The target is Ena/VASP-like protein: LSTSEQSICQARASVMVYDDASKKWVPIKPGQQGFSRINIYHNTANNTFRVVGVKLQDQQVVINYSIVKGLKYNQATPTFHQWRDARQVYGLNFASKEEATTFSNAMLFALNVLSSPDSGDESF

The starting binder is a nanobody, numbered sequentially along its chain: EVQLVESGGGLVQPGRSLTLSCAASGFTISNYFLGWYRQAPGKQRELVAAILLDLILYRDSVKGRFTISRDNAKNSIYLQMNSLRPEDTALYYCAAKNMTSGKRYWGQGTQVTVSS

Folding the sequences together gives this model.
């Protein structure tokens, strides 16, 4: 965490990925079941955002994901949200509906900031 | 009908302050992504400050000098601009984005000119 980064939200969630072979959601790191504290950090020097999840039990980083312009964030249920890139589908299973709402508001804020409107630029 | 109307721009000397206001009508601002943007001649429009619920962000070049705020009772958004520099000269726009539909609305802009 650099001196230019500030957390814009915290929420507890289990970090999952979808395993196509088994057709199941599994922990993003094998053997690391349980809740993590998930932050969205804003880097004020270059106006970038990343999702960083730290496992509550052992403080290991389980996710460090740069939020890119155009990321499609899906609130699949009130407590389970997901997004995907070319390689994986990521899931967050939140500890509560309130924490899910807090996180999704911050994610959508980040995505809207990254979609800076200018002549010809369109948000999605 | 949604409208955003900016006011408070003007010609000021470097180091002075201005407060921009944006009156919104046709919607309630409380759950919208709200922003102040600026466009200087020959440059692309850029985000200056944004607010969504309790989340606030500033462009690095204005952090510490500018403050975005809103007043839900007056349905208005503000930009307090302190320690103005010639580089802050631009047409300033208020914008709002409906988070459900994704539709973005713009005001007509208010000119800020910082010059000796």
């Amino acid at each position: 965490l650099s001196t230019s980064e500030q957390s814009i939200c915290q929420a507890r969630a289990s970090v999952m990925v979808y395993d196509d072979a088994s057709k199941k959601w599994v922990p993003i790191k094998p053997g690391q079941q349980g809740f993590s504290r998930i932050n969205i950090y804003h880097n004020t020097a270059n106006n970038t955002f990343r999702v960083v999840g730290v496992k509550l039990q052992d403080q290991q980083v389980v996710i460090n994901y740069s939020i890119v312009k155009g990321l499609k964030y899906n609130q699949a249920t009130p407590t389970f949200h997901q997004w995907r890139d070319a390689r994986q589908v990521y899931g967050l299973n939140f500890a509560s509906k309130e924490e899910a709402t807090t996180f999704s508001n911050a994610m959508l804020f980040a995505l809207n900031v990254l979609s800076s409107p200018d002549s010809g630029d369109e948000s999605f | 009908e949604v409208q955003l109307v900016e006011s408070g721009g003007g010609l000021v000397q470097p180091g002075r302050s201005l407060t921009l206001s944006c009156a919104a009508s046709g919607f309630t601002i409380s759950n919208y992504f709200l922003g102040w943007y600026r466009q200087a001649p020959g440059k692309q429009r850029e985000l200056v400050a944004a607010i969504l619920l309790d989340l606030i962000l500033y462009r690095d070049s204005v952090k510490g000098r500018f403050t975005i705020s809103r007043d839900n009772a007056k349905n208005s958004i503000y930009l307090q601009m302190n320690s103005l520099r010639p580089e802050d000269t631009a047409l300033y726009y208020c914008a709002a984005k409906n988070m459900t539909s994704g539709k973005r609305y713009w005001g007509q802009g208010t000119q800020v000119t910082v010059s000796s």

Every structure and binding verdict here comes from computation, and none from experiment.

Q: Are Leu55His, Leu57Ile and Lys97Gln together expected to increase the binder's affinity for the target?

A: No; a large decrease is expected, so the starting design remains the reference, the best design so far, on which each trial builds. Binder Leu55 and Leu57, in CDR2, both lie against target Phe109, while Lys97 in CDR3 hydrogen-bonds to target Asn112. The variant cannot be placed reliably, so its contacts are unknown, and no single mutation can take the blame.

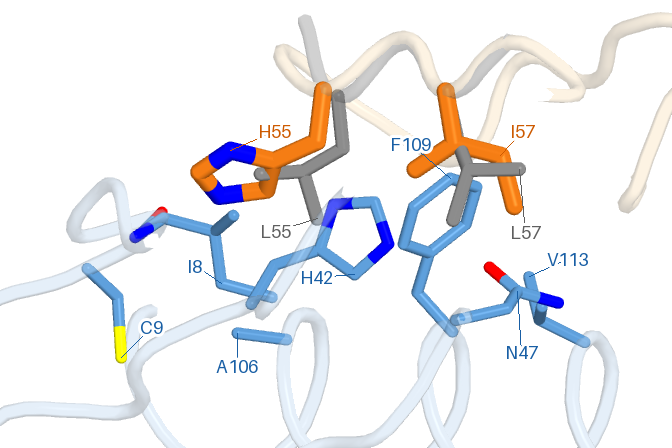
Leu57Ile and Leu55His are laid onto the reference pose near target His42, Ala106, Phe109 and Val113, with old side chains gray, new ones orange and target residues blue. In every panel, a dashed line is a polar contact in that particular model; only those that persist from model to model count as bonds in the text.

Q: Is the variant with Leu55Arg and Met99Gly predicted to bind less well than the reference?

A: Yes, less well. Binder Leu55 normally touches target Ala106 and Phe109, and binder Met99 touches target Leu108 and Asn112. The new pose is uncertain, but arginine brings a charge to a nonpolar patch and glycine removes a side chain altogether. Either could be costly.

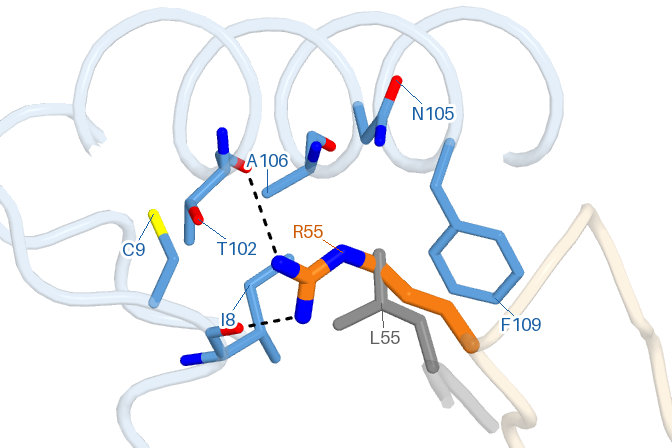
Leu55Arg is shown with target Ile8, Asn105, Ala106 and Phe109.

Q: How do Phe33Leu and Ala50Trp alter the modelled interaction between binder and target?

A: It is greatly diminished. In the reference, Phe33 in CDR1 rests against Phe109, Asn112 and Val113 on a target helix, and the binder's small Ala50 also meets Phe109. Shrinking one side chain and enlarging the other may spoil that fit, though no dependable pose shows how.

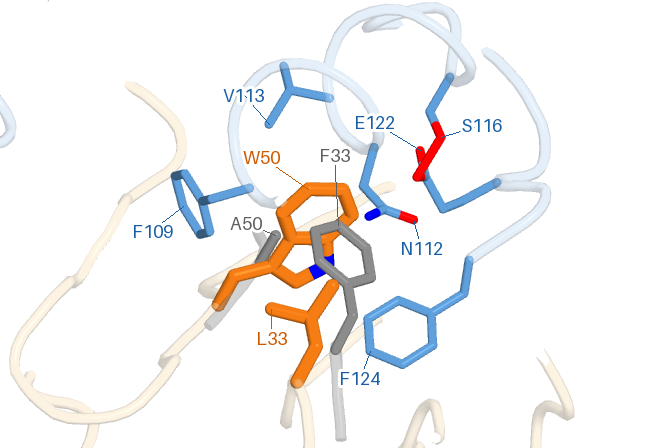
Phe33Leu and Ala50Trp are shown with target Phe109, Asn112 and Val113.

Q: What's the binding verdict on Leu55Trp, Lys97Val and Met99Tyr?

A: Unfavorable: much weaker predicted binding. A valine side chain cannot make the hydrogen bond that binder Lys97 offers target Asn112. The other mutations put bulky rings where aliphatic side chains meet the target helix. With the new contacts unresolved, lost bonding and crowding both remain possible causes.

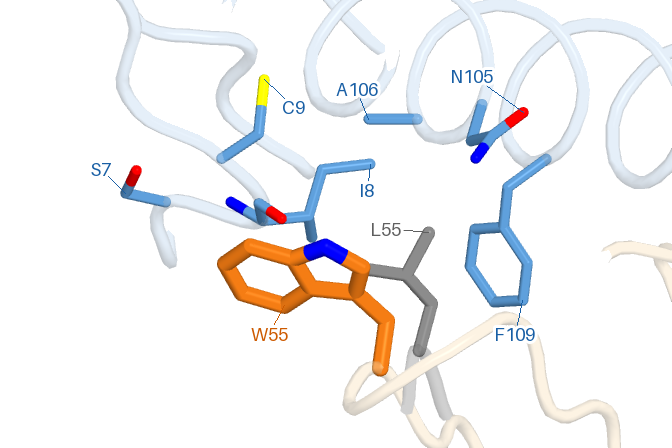
Leu55Trp is shown with target Ile8, Asn105, Ala106 and Phe109.

Q: Should we expect Leu57Asp, Lys97Glu and Gly102Thr to raise the affinity?

A: No; a steep drop is expected, and the model finds no convincing placement. Binder Leu57 sits among target His42, Phe49, Phe109 and Val113, a largely nonpolar setting where burying aspartate would probably be expensive. Glutamate also reverses the charge at binder position 97, while Gly102 has no stable contact to lose. The trial does not separate these effects.

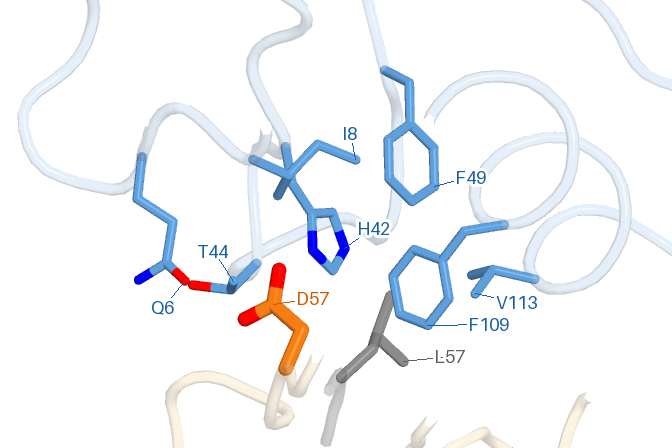
Leu57Asp is shown with target His42, Phe49, Phe109 and Val113.

Q: Does the variant with Phe33Leu alone bind less well than the reference in the prediction?

A: Yes, far less well, and here one mutation is responsible. Leucine is still hydrophobic, but it lacks the broad, flat ring that meets target Phe109, Asn112 and Val113. Although the variant's pose is unsettled, we can infer that binder position 33 needs a particular size and shape as well as nonpolar character.

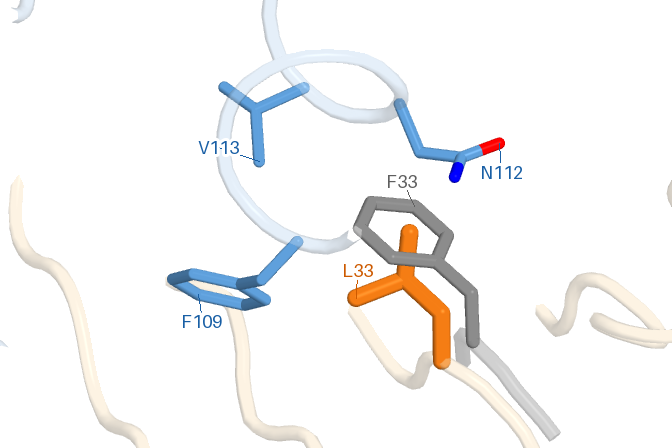
Phe33Leu is shown with target Phe109, Asn112 and Val113.

Q: What do Phe33Trp and Ala50Met do to the computed interaction?

A: They weaken it sharply. Tryptophan keeps binder position 33 aromatic, but both mutations enlarge residues that already touch target Phe109. Overcrowding is a reasonable guess, though there is no trustworthy pose and neither mutation is tested alone.

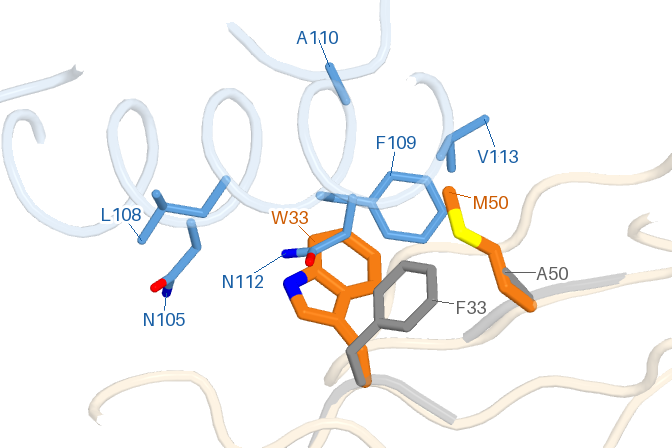
Phe33Trp and Ala50Met are laid onto the reference pose beside target Phe109, Asn112 and Val113.

Q: What's the verdict on Phe33Met with Leu55Tyr?

A: Unfavorable: binding is predicted to be far weaker. Methionine replaces the binder's ring at 33 with a flexible chain, while tyrosine adds bulk beside target Ala106 and Phe109. The new contacts cannot be assigned. The result fits a preference for phenylalanine at 33, but the mutation at 55 may contribute too.

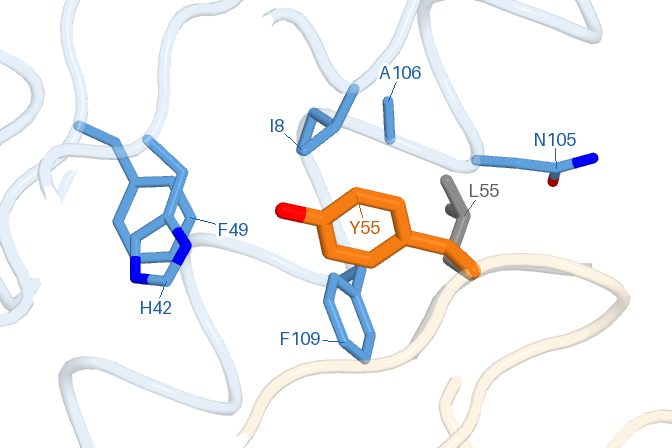
Leu55Tyr is laid onto the reference pose near target Ile8, Ala106 and Phe109.

Q: Is Leu57Tyr expected to increase the binder's affinity?

A: Yes, a large increase is expected, and this variant becomes the reference. Binder Tyr57 keeps leucine's contacts with target His42, Phe109 and Val113, and touches Asn47 in place of Phe49. Its ring plausibly fills the space between the target's helix and strands more fully.

Elsewhere, binder Arg45 now meets target Pro117, while binder Gln44 loses contact with target Asp118 and binder Met99 with target Asn112.

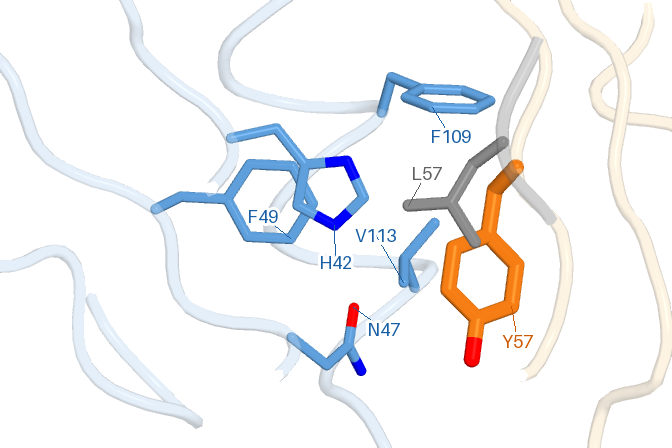
Leu57Tyr is shown with target His42, Asn47, Phe49, Phe109 and Val113.

Q: Is the variant with Phe33Leu and Ile56Trp predicted to bind less well than this new reference?

A: Yes, much less well. Binder Leu33 still reaches target Phe109 and Asn112 but loses Val113, while position 56 only grazes Phe109 with either side chain.

The pose also shifts. Binder Tyr37 and Arg45 leave target Pro117, and the hydrogen bond to target Asn112 passes from binder Lys97 to Arg104. Binder Leu47 and Leu52 pick up target Ser116 and Asn105, respectively. Given its earlier result alone, Phe33Leu is the likelier cause of the decline.

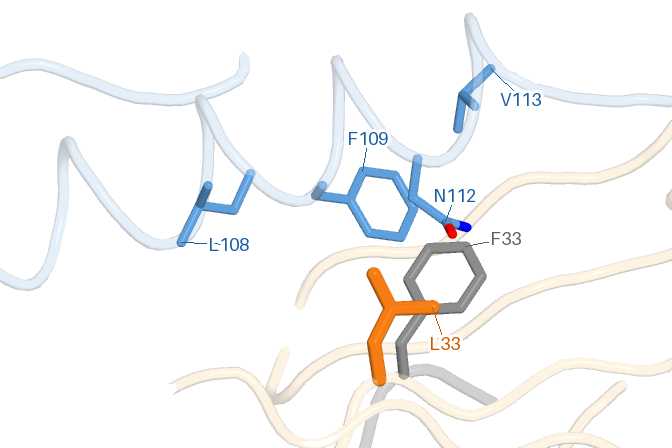
Phe33Leu is shown with target Leu108, Phe109, Asn112 and Val113.

Q: How do Leu55Gln and Tyr57Phe alter the predicted interaction?

A: It is greatly diminished, and no reliable pose emerges. In the current reference, binder Leu55 nestles against target Ile8, Ala106 and Phe109, all nonpolar and probably poor company for a glutamine amide. Binder position 57 loses only its hydroxyl, but this trial by itself cannot say which change matters.

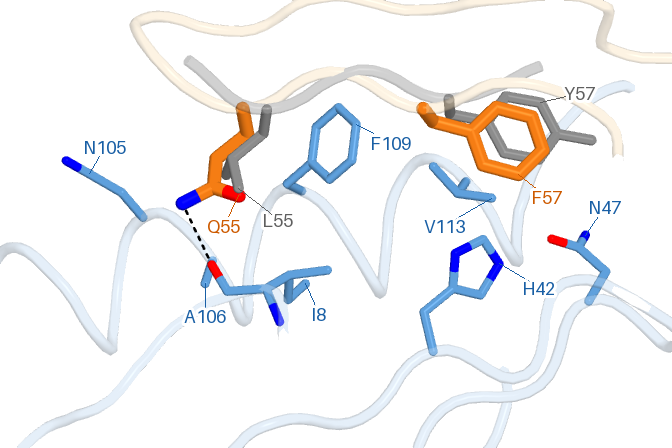
Tyr57Phe and Leu55Gln are shown with target Ile8, His42, Asn47, Ala106 and Phe109.

Q: What's the binding verdict on Tyr57Phe with Ser101Thr?

A: Indifferent: no real change is predicted, so the reference stands. Binder Phe57 touches the same target residues as tyrosine, and position 101 makes no lasting contact before or after. This suggests that the ring at 57 matters more than the hydroxyl, and it points to Leu55Gln as the main liability in the previous trial.

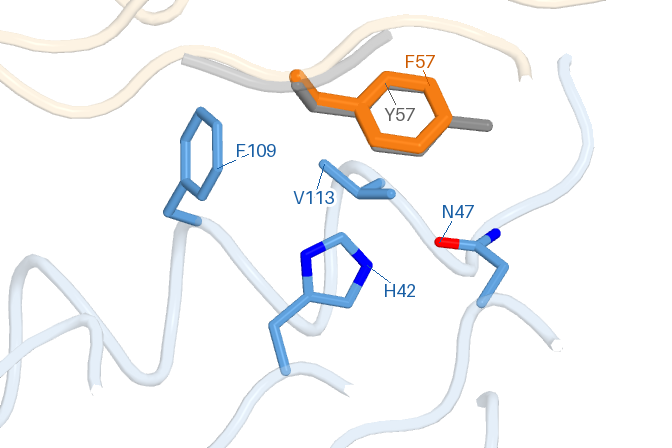
Tyr57Phe is shown with target His42, Asn47, Phe109 and Val113.

Q: Is Tyr32Met expected to increase the affinity?

A: No; essentially no change is expected, and the reference keeps Tyr32. Although this CDR1 position is next to Phe33, neither tyrosine nor methionine engages the target consistently there. Neighbors in a loop can differ greatly in what they tolerate.

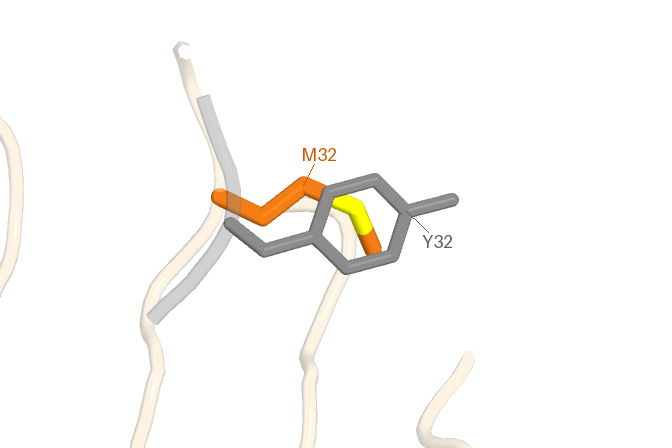
Tyr32Met is shown with no target residue near enough to draw.

Q: Does the Gly102Tyr variant bind less well than the reference in the model?

A: No, about as well, and it is not carried forward. Binder Gly102 has no steady partner, and tyrosine merely brushes target Leu108. Binder Leu52 also gains a contact with target Asn105, but these additions appear too marginal to matter.

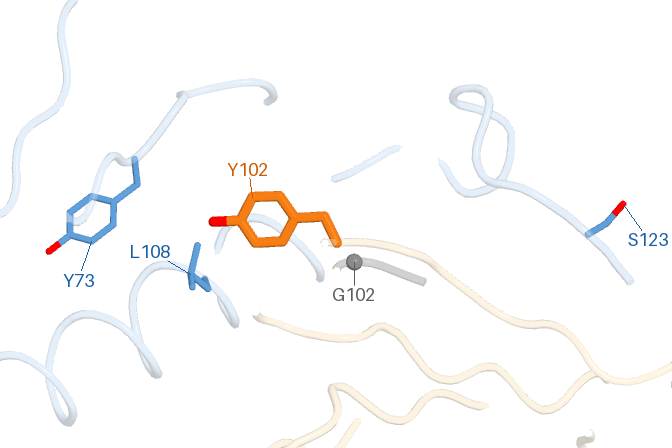
Gly102Tyr is shown with target Tyr73, Leu108 and Ser123.

Q: How do Tyr32Met, Met99Leu and Gly102Ser change the computed interaction?

A: It is enhanced, and all three pass into the reference. Binder Leu99 lies against target Leu108, as methionine does, while positions 32 and 102 still lack stable contacts. The contacts therefore do not explain the gain. The less flexible leucine may suit its nonpolar partner, but no trial isolates it.

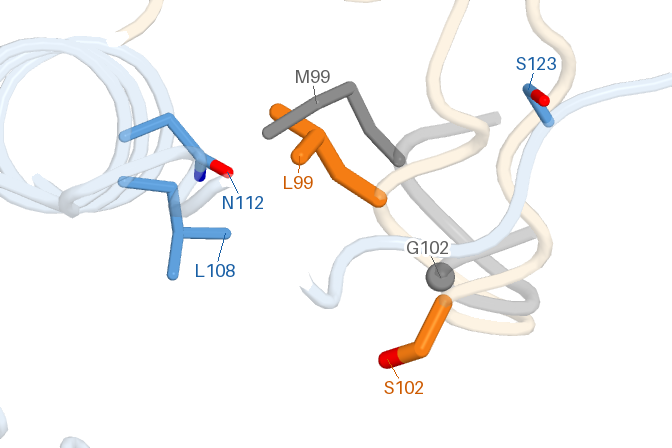
Met99Leu and Gly102Ser are shown with target Leu108, Asn112 and Ser123.

Q: What's the verdict on Leu52Tyr with Ser101Thr?

A: Favorable: stronger binding is predicted, and both are kept. Tyr52 in CDR2 retains leucine's contact with target Phe109, and it also rests against target Asn105 and hydrogen-bonds to it. Tyrosine seems well suited to a spot with both an aromatic and a polar partner. Binder Thr101 still has no regular contact, so Tyr52 is the likelier contributor, though it is not tested alone.

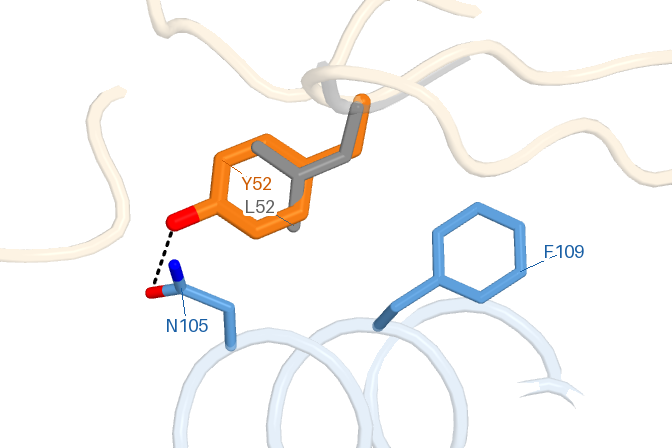
Leu52Tyr is shown with target Asn105 and Phe109.

The best design overall carries Tyr32Met, Leu52Tyr, Leu57Tyr, Met99Leu, Ser101Thr and Gly102Ser, and is predicted to bind far better than the start. Its sequence is: EVQLVESGGGLVQPGRSLTLSCAASGFTISNMFLGWYRQAPGKQRELVAAIYLDLIYYRDSVKGRFTISRDNAKNSIYLQMNSLRPEDTALYYCAAKNLTTSKRYWGQGTQVTVSS

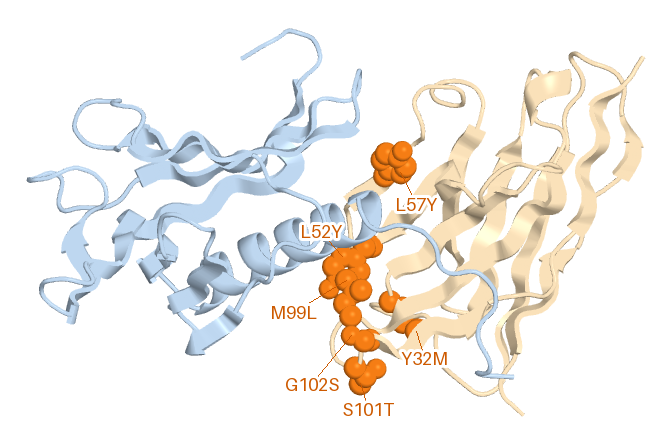
The whole final complex is shown with the target pale blue, the binder pale orange and the side chains that differ from the start as orange spheres.

So what does this target want from a binder? The predictions favor a close, largely nonpolar fit around target Phe109 and Val113. On the binder, that means phenylalanine at 33, leucine at 55 and an aromatic ring at 57, where tyrosine gives the clearest gain and phenylalanine appears to serve about as well.

Around that core, the favored design hydrogen-bonds through Tyr52 to target Asn105 and through Lys97 to target Asn112, and sets Leu99 against target Leu108. Binder framework residues Tyr37, Arg45 and Trp106 meet target Pro117, though no trial mutates them. Binder positions 32, 101 and 102 seem tolerant of the changes tried.

The predictions argue most directly against leucine at binder position 33. They also disfavor variants with other replacements there, bulk at 50, polar or aromatic residues at 55, aspartate at 57, glycine at 99 or loss of Lys97, although these warnings all come from mutations made in combination.